# Sequence changes in a nanobody facing a bacterial monooxygenase

K69 is the most distinctive residue of the site considered here: a lysine on a target helix, its positive charge set among the side chains of T68, F73 and V65. The target is an antibiotic biosynthesis monooxygenase from Alphaproteobacteria, possibly one domain of a longer protein. Around K69 lie a largely nonpolar helical surface (F64, V65, W67, F73), a second charged point at R25, and an edge formed by F93, H90 and P91.

Target sequence: MYIAMNRFKVIKGMEAEFEEVWRNRPRNLHEMEGYVSFNLLKGATAEDHTLYSSHTVWQTQENFVAWTKSQQFRDSHKGAGDRKPMFLGHPNFEGFESVEGVG

The binder is a nanobody of 121 residues, numbered sequentially along the chain.

Starting nanobody: EVQLVESGGGTVQPGGSLRLSCEVSGTGYKFILPGWDRQAPGKQRELVATIFEDGSILYADSVKGRFAISRDKDKNTVYLEMNNLKPEDTAVYYCDVLSQSSYRDRMGHSWGQGTQVTVSS

Predicted starting complex, target first:
């Protein structure tokens, strides 16, 4: 399996607004080959931010790459960049491949 | 905005070699999943190679063992070394990246204009 996480340091006080953007974001992930699951995760709160991560699970690396090149991906990211910044710095993308026999 | 400029294409005999280069630029963007796609006449665009952030590489089965992708992070440049070229490798080769904006929650996949590779006797 391949797990894609995109981490955001959400500015303190903007958590509800950030979550609402994601709650209203159109997602057609179920149409994509190899899609397993999607969640938005809320993590620890620091002095200047709260950590969030998107968490998407795919059967293979190929499935994930195909999604990033798809119309479904473009549609889900339409207008996302038009909002004022709600997080500090760059989002941090991290990809993980599951370890055989562990889990 | 994000720009990708490919170079290094050309015509070569079967069994020959070529090295493609792609310079990637765009202020305020982080570039991830650098790769190469190709499109042969009358066919759909297909993945050739992609570099993941952990350094692992995905190759299409048809090029495995013959092609090598690499990157120079300091120059934001992506390379494709193509060896033992075959007529079926004839295609327009496109450099691609997934870009991530530093100021917005915006991700987008971008391709260059393409460079022609022709393998013919």
């Amino acid at each position: 399996m391949y797990i894609a996480m995109n981490r955001f340091k959400v500015i303190k006080g903007m958590e509800a607004e950030f979550e609402e953007v994601w709650r209203n974001r159109p997602r057609n992930l179920h149409e994509m080959e190899g899609y397993v699951s999607f969640n938005l995760l809320k993590g620890a709160t620091a002095e200047d931010h709260t950590l969030y991560s998107s968490h998407t699970v795919w059967q293979t690396q190929e499935n994930f790459v195909a999604w990033t090149k798809s119309q479904q991906f473009r549609d889900s990211h339409k207008g996302a960049g038009d909002r004022k910044p709600m997080f500090l710095g760059h989002p941090n993308f991290e990809g993980f491949e599951s370890v055989e026999g562990v889990g | 905005e994000v720009q990708l400029v490919e170079s290094g294409g050309g015509t070569v005999q079967p069994g020959g070699s070529l090295r493609l280069s792609c310079e990637v630029s765009g202020t305020g963007y982080k570039f991830i999943l650098p790769g190469w796609d190709r499109q042969a006449p009358g066919k759909q665009r297909e993945l050739v190679a992609t570099i993941f952030e952990d350094g692992s590489i995905l190759y299409a089965d048809s090029v495995k063992g013959r092609f090598a992708i690499s990157r120079d992070k300091d120059k934001n440049t992506v390379y494709l070394e193509m060896n033992n070229l075959k007529p079926e490798d004839t295609a327009v080769y496109y450099c691609d990246v997934l870009s991530q904006s530093s100021y917005r929650d915006r991700m987008g996949h971008s391709w260059g204009q393409g460079t022609q590779v022709t393998v013919s006797s």

In the starting model, the binder's D37 and D96 both form salt bridges with K69, and its D105 pairs with R25. Binder residues F52, L33 and L98 cover the nonpolar helix, while I32 rests on F93. Structures and outcomes alike are what a structure prediction model expects, not measurements, and real binding may differ. Each variant below is compared with the reference, meaning the best design up to that point.

## 1. F52→Y / D96→E / Y103→M

The predicted grip of the F52→Y/D96→E/Y103→M variant on the target loosens. In the reference, F52 in CDR2 lies against the target's Y2, Q61 and V65; Y52 keeps the last two but leaves Y2. E96 in CDR3 preserves the salt bridge with K69, and M103 gains a fuller contact with P85 than Y103 has. Elsewhere, S56 loses its hydrogen bond to Q61. The lost contacts may outweigh the gain at P85, but the three changes cannot be separated. The starting design remains the reference.

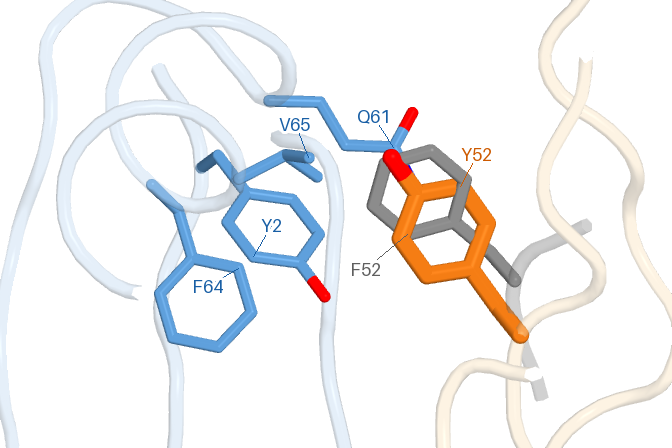
Close-up of F52→Y near target residues Y2, Q61, F64 and V65, with the old side chain in gray, the new one in orange and the target in blue. Each close-up shows one of several predicted models, with close polar atoms joined by dashes; a bond that most other predictions lack is treated as absent in the text.

## 2. K30→Q / R104→S / D105→E

What K30→Q/R104→S/D105→E does to binding, according to the model, is strengthen it. In CDR1, K30 only grazes H90, P91 and N92 of the target, whereas Q30 packs against H90 and hydrogen-bonds to it. In CDR3, R104 gives up its hydrogen bond to the backbone of G81, and S104 makes only slight contact with F87 and P91. E105 keeps the salt bridge with R25 and the contact with F8, but not the one with F87. The new contact at H90 is a plausible contributor, though the variant does not show which change matters. It becomes the reference.

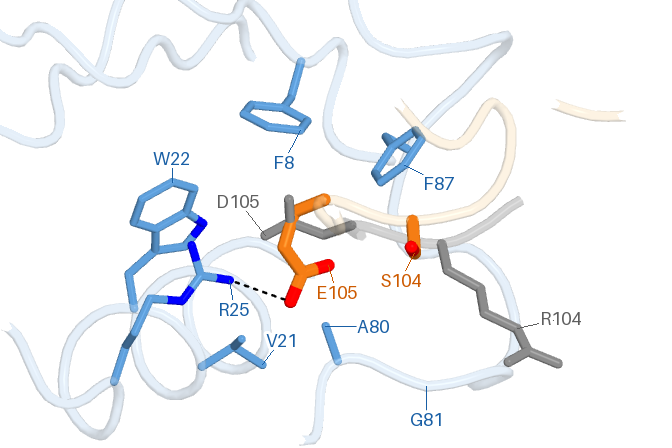
Close-up of D105→E and R104→S near target residues F8, V21, W22, R25, A80, G81 and F87.

## 3. P34→G

The likely effect of P34→G is that predicted binding gets stronger. Neither residue has a lasting contact with the target, so any benefit must be indirect. Around this CDR1 position, F52 gains F64 while losing Y2, L58 adds Q61 to its contacts, and L98 reaches F64. Glycine is more flexible than proline, which may let the neighbouring side chains settle more closely on the nonpolar helix. The variant is carried forward as the reference.

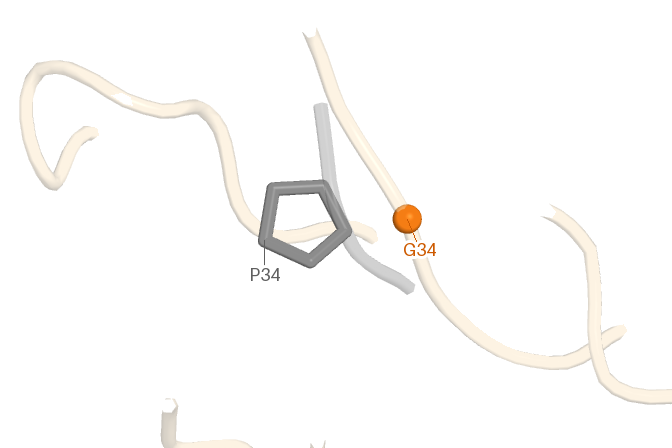
Close-up of P34→G, where no target residue is close enough to be drawn.

## 4. L33→Y

One would expect the L33→Y variant, compared with the reference, to bind the target more tightly. L33 in CDR1 touches only F64. Y33 covers F64, V65 and T68, and also hydrogen-bonds to T68. This comes at a cost, since H109 gives up its own hydrogen bonds to T68 and R106 leaves A80. An aromatic ring with a polar hydroxyl probably suits a patch where nonpolar F64 and V65 adjoin polar T68. The variant becomes the new reference.

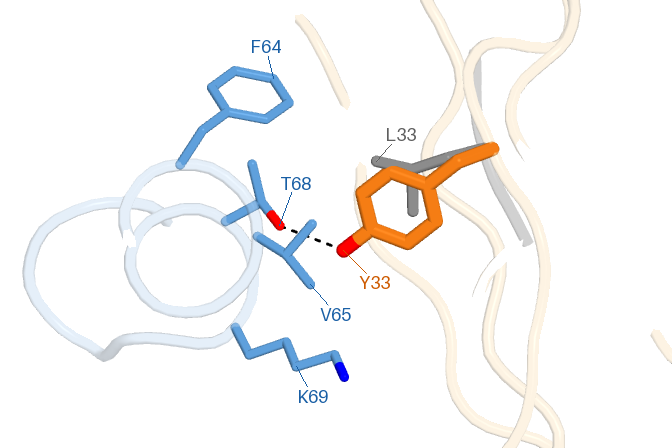
Close-up of L33→Y near target residues F64, V65, T68 and K69.

## 5. L98→N

According to the prediction, the L98→N variant binds the target worse than the reference. L98 sits in CDR3 and packs against F64, T68 and F73. N98 retains only T68 and loses both aromatic neighbours. The likely reason is polarity: an amide is a poor partner for two phenylalanines. The reference stays as it is.

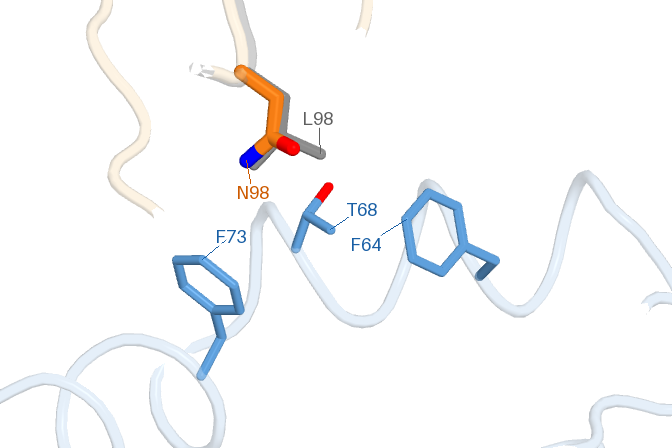
Close-up of L98→N near target residues F64, T68 and F73.

## 6. L58→I

The predicted grip of the L58→I variant on the target neither tightens nor loosens. L58, in CDR2, lies against Q61 and E62 of the target helix, and I58 touches the same two residues. The two side chains are equal in size and both nonpolar, which fits the unchanged contacts and outcome. With nothing gained, the reference keeps L58.

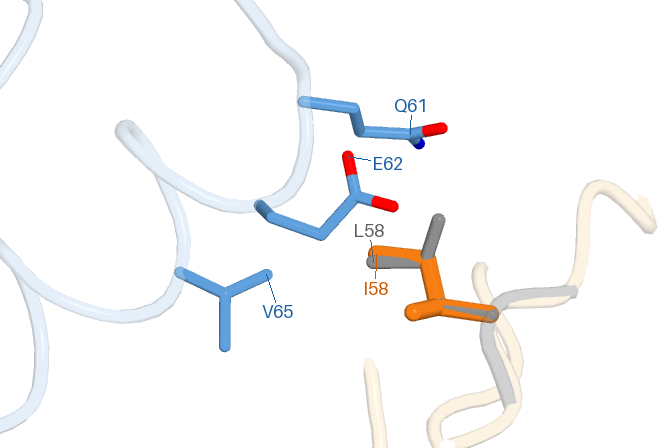
Close-up of L58→I near target residues Q61, E62 and V65.

## 7. Y33→R

What Y33→R does to predicted binding is weaken it. Y33 packs on F64, V65 and T68 and hydrogen-bonds to T68. R33 keeps the hydrogen bond and the contact with V65, but loses its packing on F64 and T68 and brings a positive charge close to K69. Nearby, D37 packs more closely on K69, and R106 moves out of its unfavourable proximity to R25. These shifts do not appear to compensate, probably because arginine places like charge beside the lysine. The reference retains Y33.

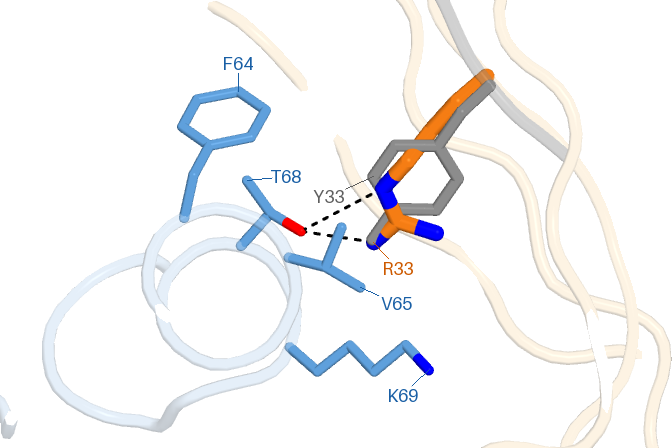
Close-up of Y33→R near target residues F64, V65, T68 and K69.

## 8. S104→G

The likely effect of S104→G is that predicted binding gets weaker. Neither residue does much at the interface itself: S104 lightly touches F87 and P91, and G104 lightly touches G81 and F87. The differences lie elsewhere. Q30 and Q100 gain hydrogen bonds to the backbone of F93 and P91, and M107 gains F93, but L98 loses F64 and E105 loses F8 and V21. Glycine's extra flexibility may disturb this part of CDR3, costing nonpolar contacts. S104 stays in the reference.

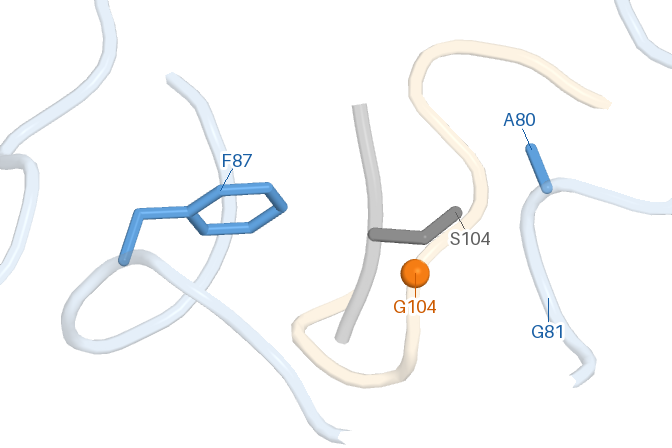
Close-up of S104→G near target residues A80, G81 and F87.

## 9. L98→G

One would expect the L98→G variant, compared with the reference, to bind the target far more weakly. L98 holds F64, T68 and F73 in the reference. For G98 the model settles on no placement that can be trusted, so its new contacts cannot be read. Glycine has no side chain with which to fill the space between these residues, and that loss is the probable cause. The reference is unchanged.

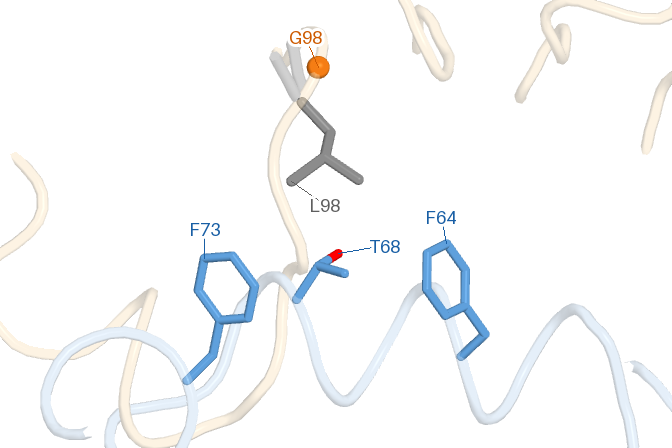
Close-up of L98→G, laid onto the earlier design's pose, near target residues F64, T68 and F73.

## 10. F52→H

According to the prediction, the F52→H variant binds the target worse than the reference. F52 packs on Q61, F64 and V65. H52 stays with Q61, adding a hydrogen bond to it, but leaves F64 and V65. Q30 gains contacts with N92 and F93, while L98 loses F64, E105 loses V21 and M107 loses W67. Histidine is more polar than phenylalanine, which probably makes it a weaker match for the nonpolar helix. F52 remains in the reference.

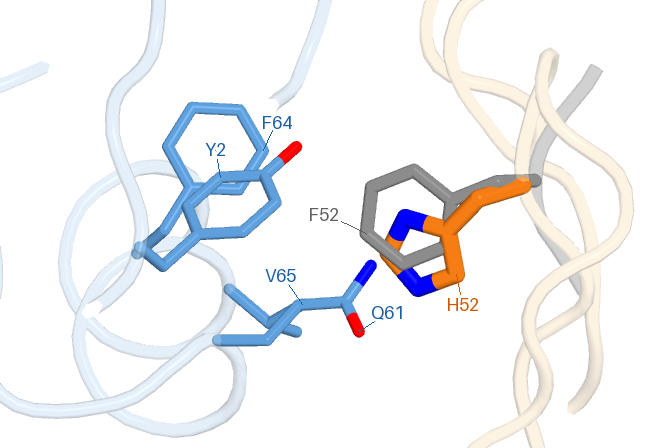
Close-up of F52→H near target residues Y2, Q61, F64 and V65.

## 11. E105→D

The predicted grip of the E105→D variant on the target loosens. Both acids form the salt bridge with R25. E105 also packs along F8, V21, W22 and R25, whereas D105 exchanges that packing for a contact with F87. M107 gains F93 and H109 a hydrogen bond to the backbone of T68, while L98 loses F64 and M107 loses W67. Aspartate's shorter side chain may keep the charge pairing but cover less of the surrounding surface. The reference keeps E105.

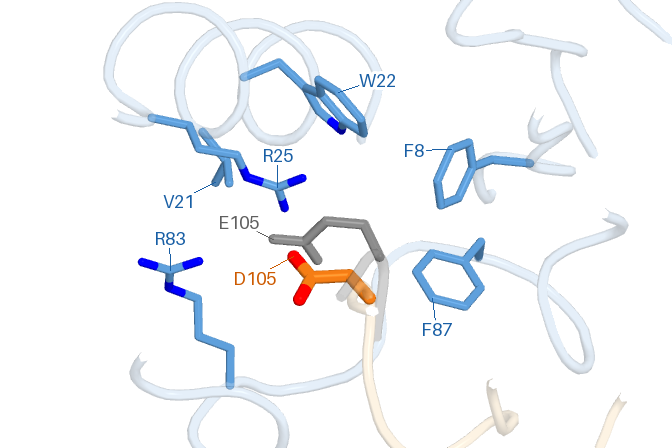
Close-up of E105→D near target residues F8, V21, W22, R25, R83 and F87.

## 12. S56→R

What S56→R does to predicted binding is leave it as is. S56 in CDR2 hydrogen-bonds to Q61 on the target helix. R56 abandons that bond and makes another, to the backbone of G95 on a strand. One polar contact replacing another is a reasonable explanation for the even result. The reference keeps S56.

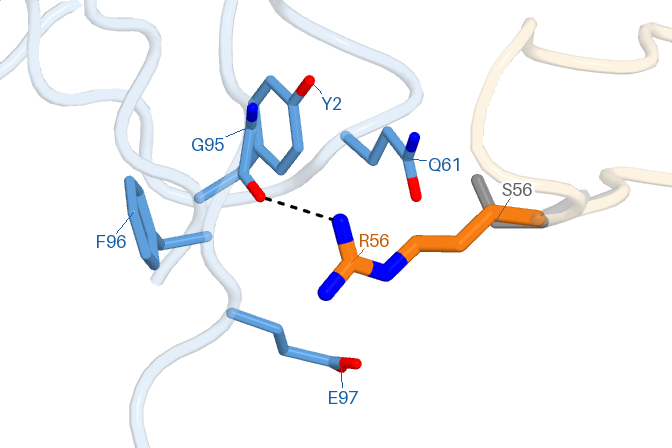
Close-up of S56→R near target residues Y2, Q61, G95, F96 and E97.

## 13. H109→K

The likely effect of H109→K is that predicted binding gets weaker. H109 in CDR3 packs on T68 and K69; K109 makes only glancing contact with T68, K69 and F73. Gains at F93, H90 and A80, made by Q30, S102 and R106, do not offset this. A lysine here probably adds positive charge where the target already presents K69. H109 stays in place.

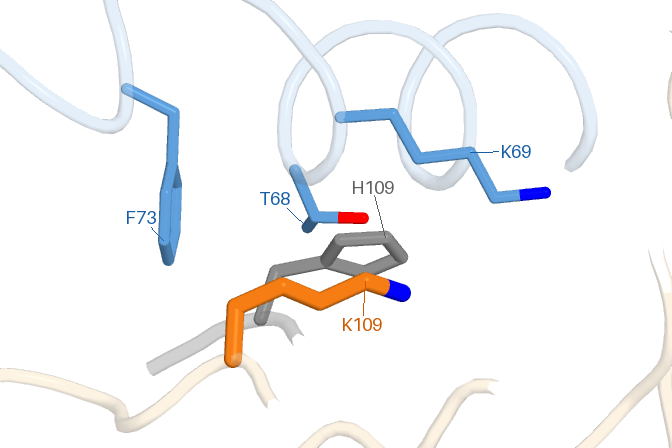
Close-up of H109→K near target residues T68, K69 and F73.

## 14. I32→F

One would expect the I32→F variant, compared with the reference, to bind the target far more weakly. Yet both I32 and F32, in CDR1, pack on F93, and Q30 even gains a hydrogen bond to H90. The contacts therefore do not explain the size of the drop. Phenylalanine is bulkier than isoleucine and may fit poorly here, but that remains a guess. I32 is retained.

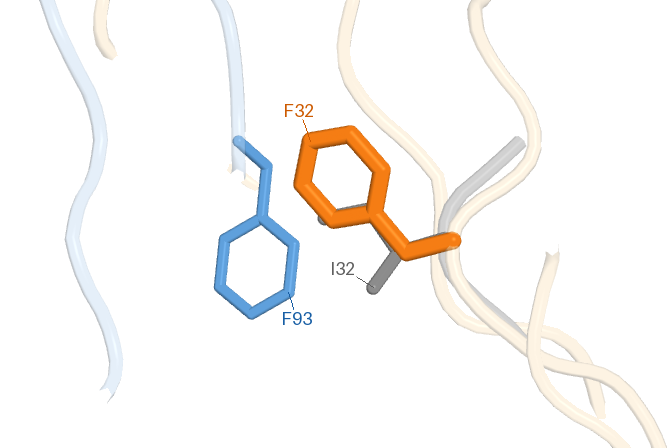
Close-up of I32→F near target residue F93.

## 15. G108→T

According to the prediction, the G108→T variant binds the target no differently from the reference. G108, in CDR3, makes only marginal contact with F73, and so does T108. The added side chain finds no new partner, which is consistent with the neutral result. The reference keeps G108.

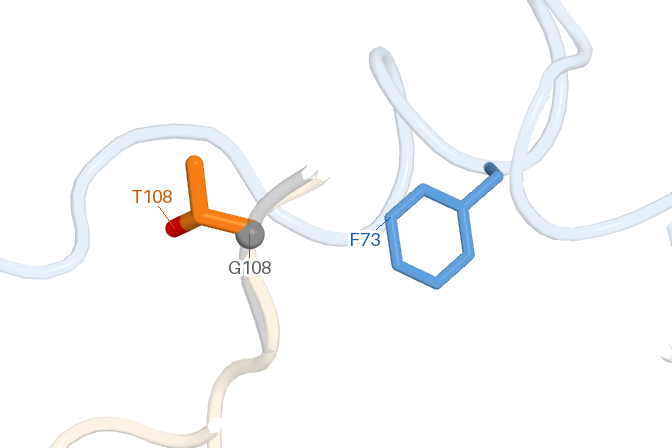
Close-up of G108→T near target residue F73.

## 16. L98→M

The predicted grip of the L98→M variant on the target loosens. L98 reaches F64, T68 and F73; M98 keeps T68 and F73 but loses F64. Methionine is also nonpolar, so polarity is not the issue. Its longer, unbranched chain may simply fill the space near F64 less well. L98 stays in the reference.

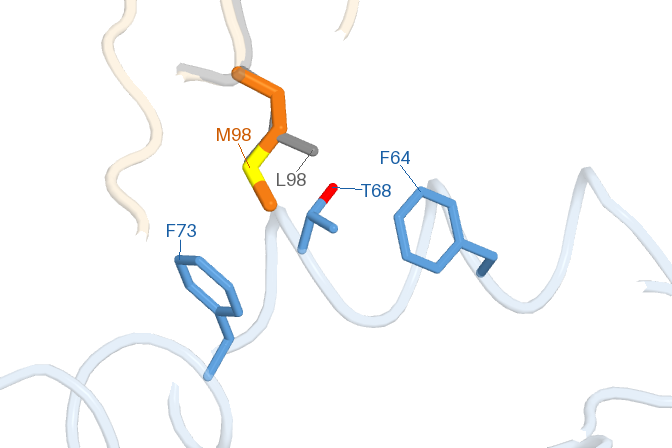
Close-up of L98→M near target residues F64, T68 and F73.

## 17. Y33→M / D54→S / R106→I

What Y33→M/D54→S/R106→I does to predicted binding is weaken it greatly. M33 still packs on F64, V65 and T68 but lacks the hydrogen bond to T68. D54 lightly touches G95, and S54 has no stable contact. R106 in CDR3 packs on H77 and hydrogen-bonds to the backbone of S76, H77 and K78, despite lying near R25; I106 packs on H77 and A80 without those bonds. The loss of polar contacts is the likeliest reason, but no single change can be blamed. The reference stands.

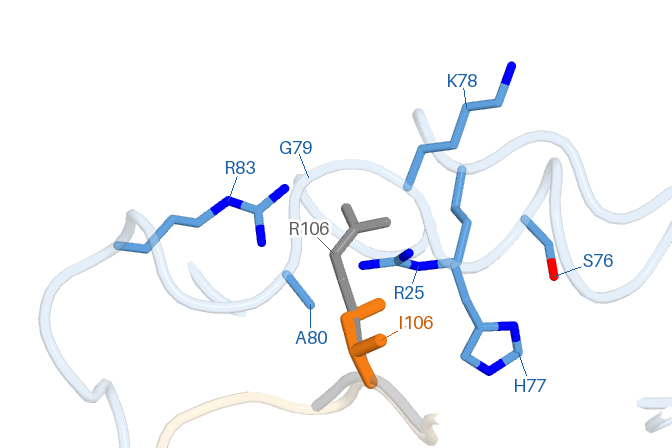
Close-up of R106→I near target residues R25, S76, H77, K78, G79, A80 and R83.

## The resulting design

The best design overall is the L33→Y variant, which also carries K30→Q, R104→S, D105→E and P34→G. It is predicted to bind far better than the starting nanobody.

Final nanobody: EVQLVESGGGTVQPGGSLRLSCEVSGTGYQFIYGGWDRQAPGKQRELVATIFEDGSILYADSVKGRFAISRDKDKNTVYLEMNNLKPEDTAVYYCDVLSQSSYSERMGHSWGQGTQVTVSS

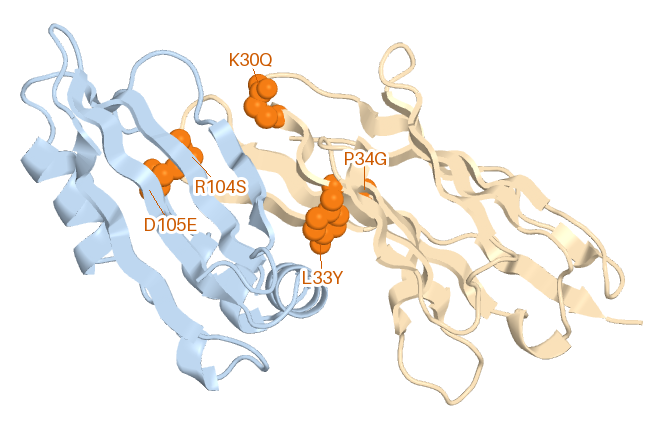
The whole final complex, with the target in pale blue, the binder in pale orange and the side chains that differ from the start as orange spheres.

## What this target wants from a binder

The predictions favor a nonpolar core over the target helix. Position 98 wants leucine: asparagine, methionine and glycine all fare worse, glycine by far. Position 52 favors phenylalanine over histidine, and tyrosine does no better within a combined variant. Position 33 favors tyrosine, which joins ring packing to a hydrogen bond with T68; leucine and arginine both fall short.

Charge should complement the target. An acid at 105 answers R25, and glutamate is preferred to aspartate. D37 and D96 pair with K69, though neither is tested alone. Added positive charge near K69, as at 33 or 109, is best avoided. R106 appears useful for its hydrogen bonds to the target's backbone, but the evidence comes from a combined variant, as does that for Q30 at H90.

Position 32 favors isoleucine over phenylalanine for reasons the contacts leave open. Glycine is favored at 34 but not at 104, where serine does better. Positions 56, 58 and 108 tolerate the single replacements tried, so they offer freedom rather than gains.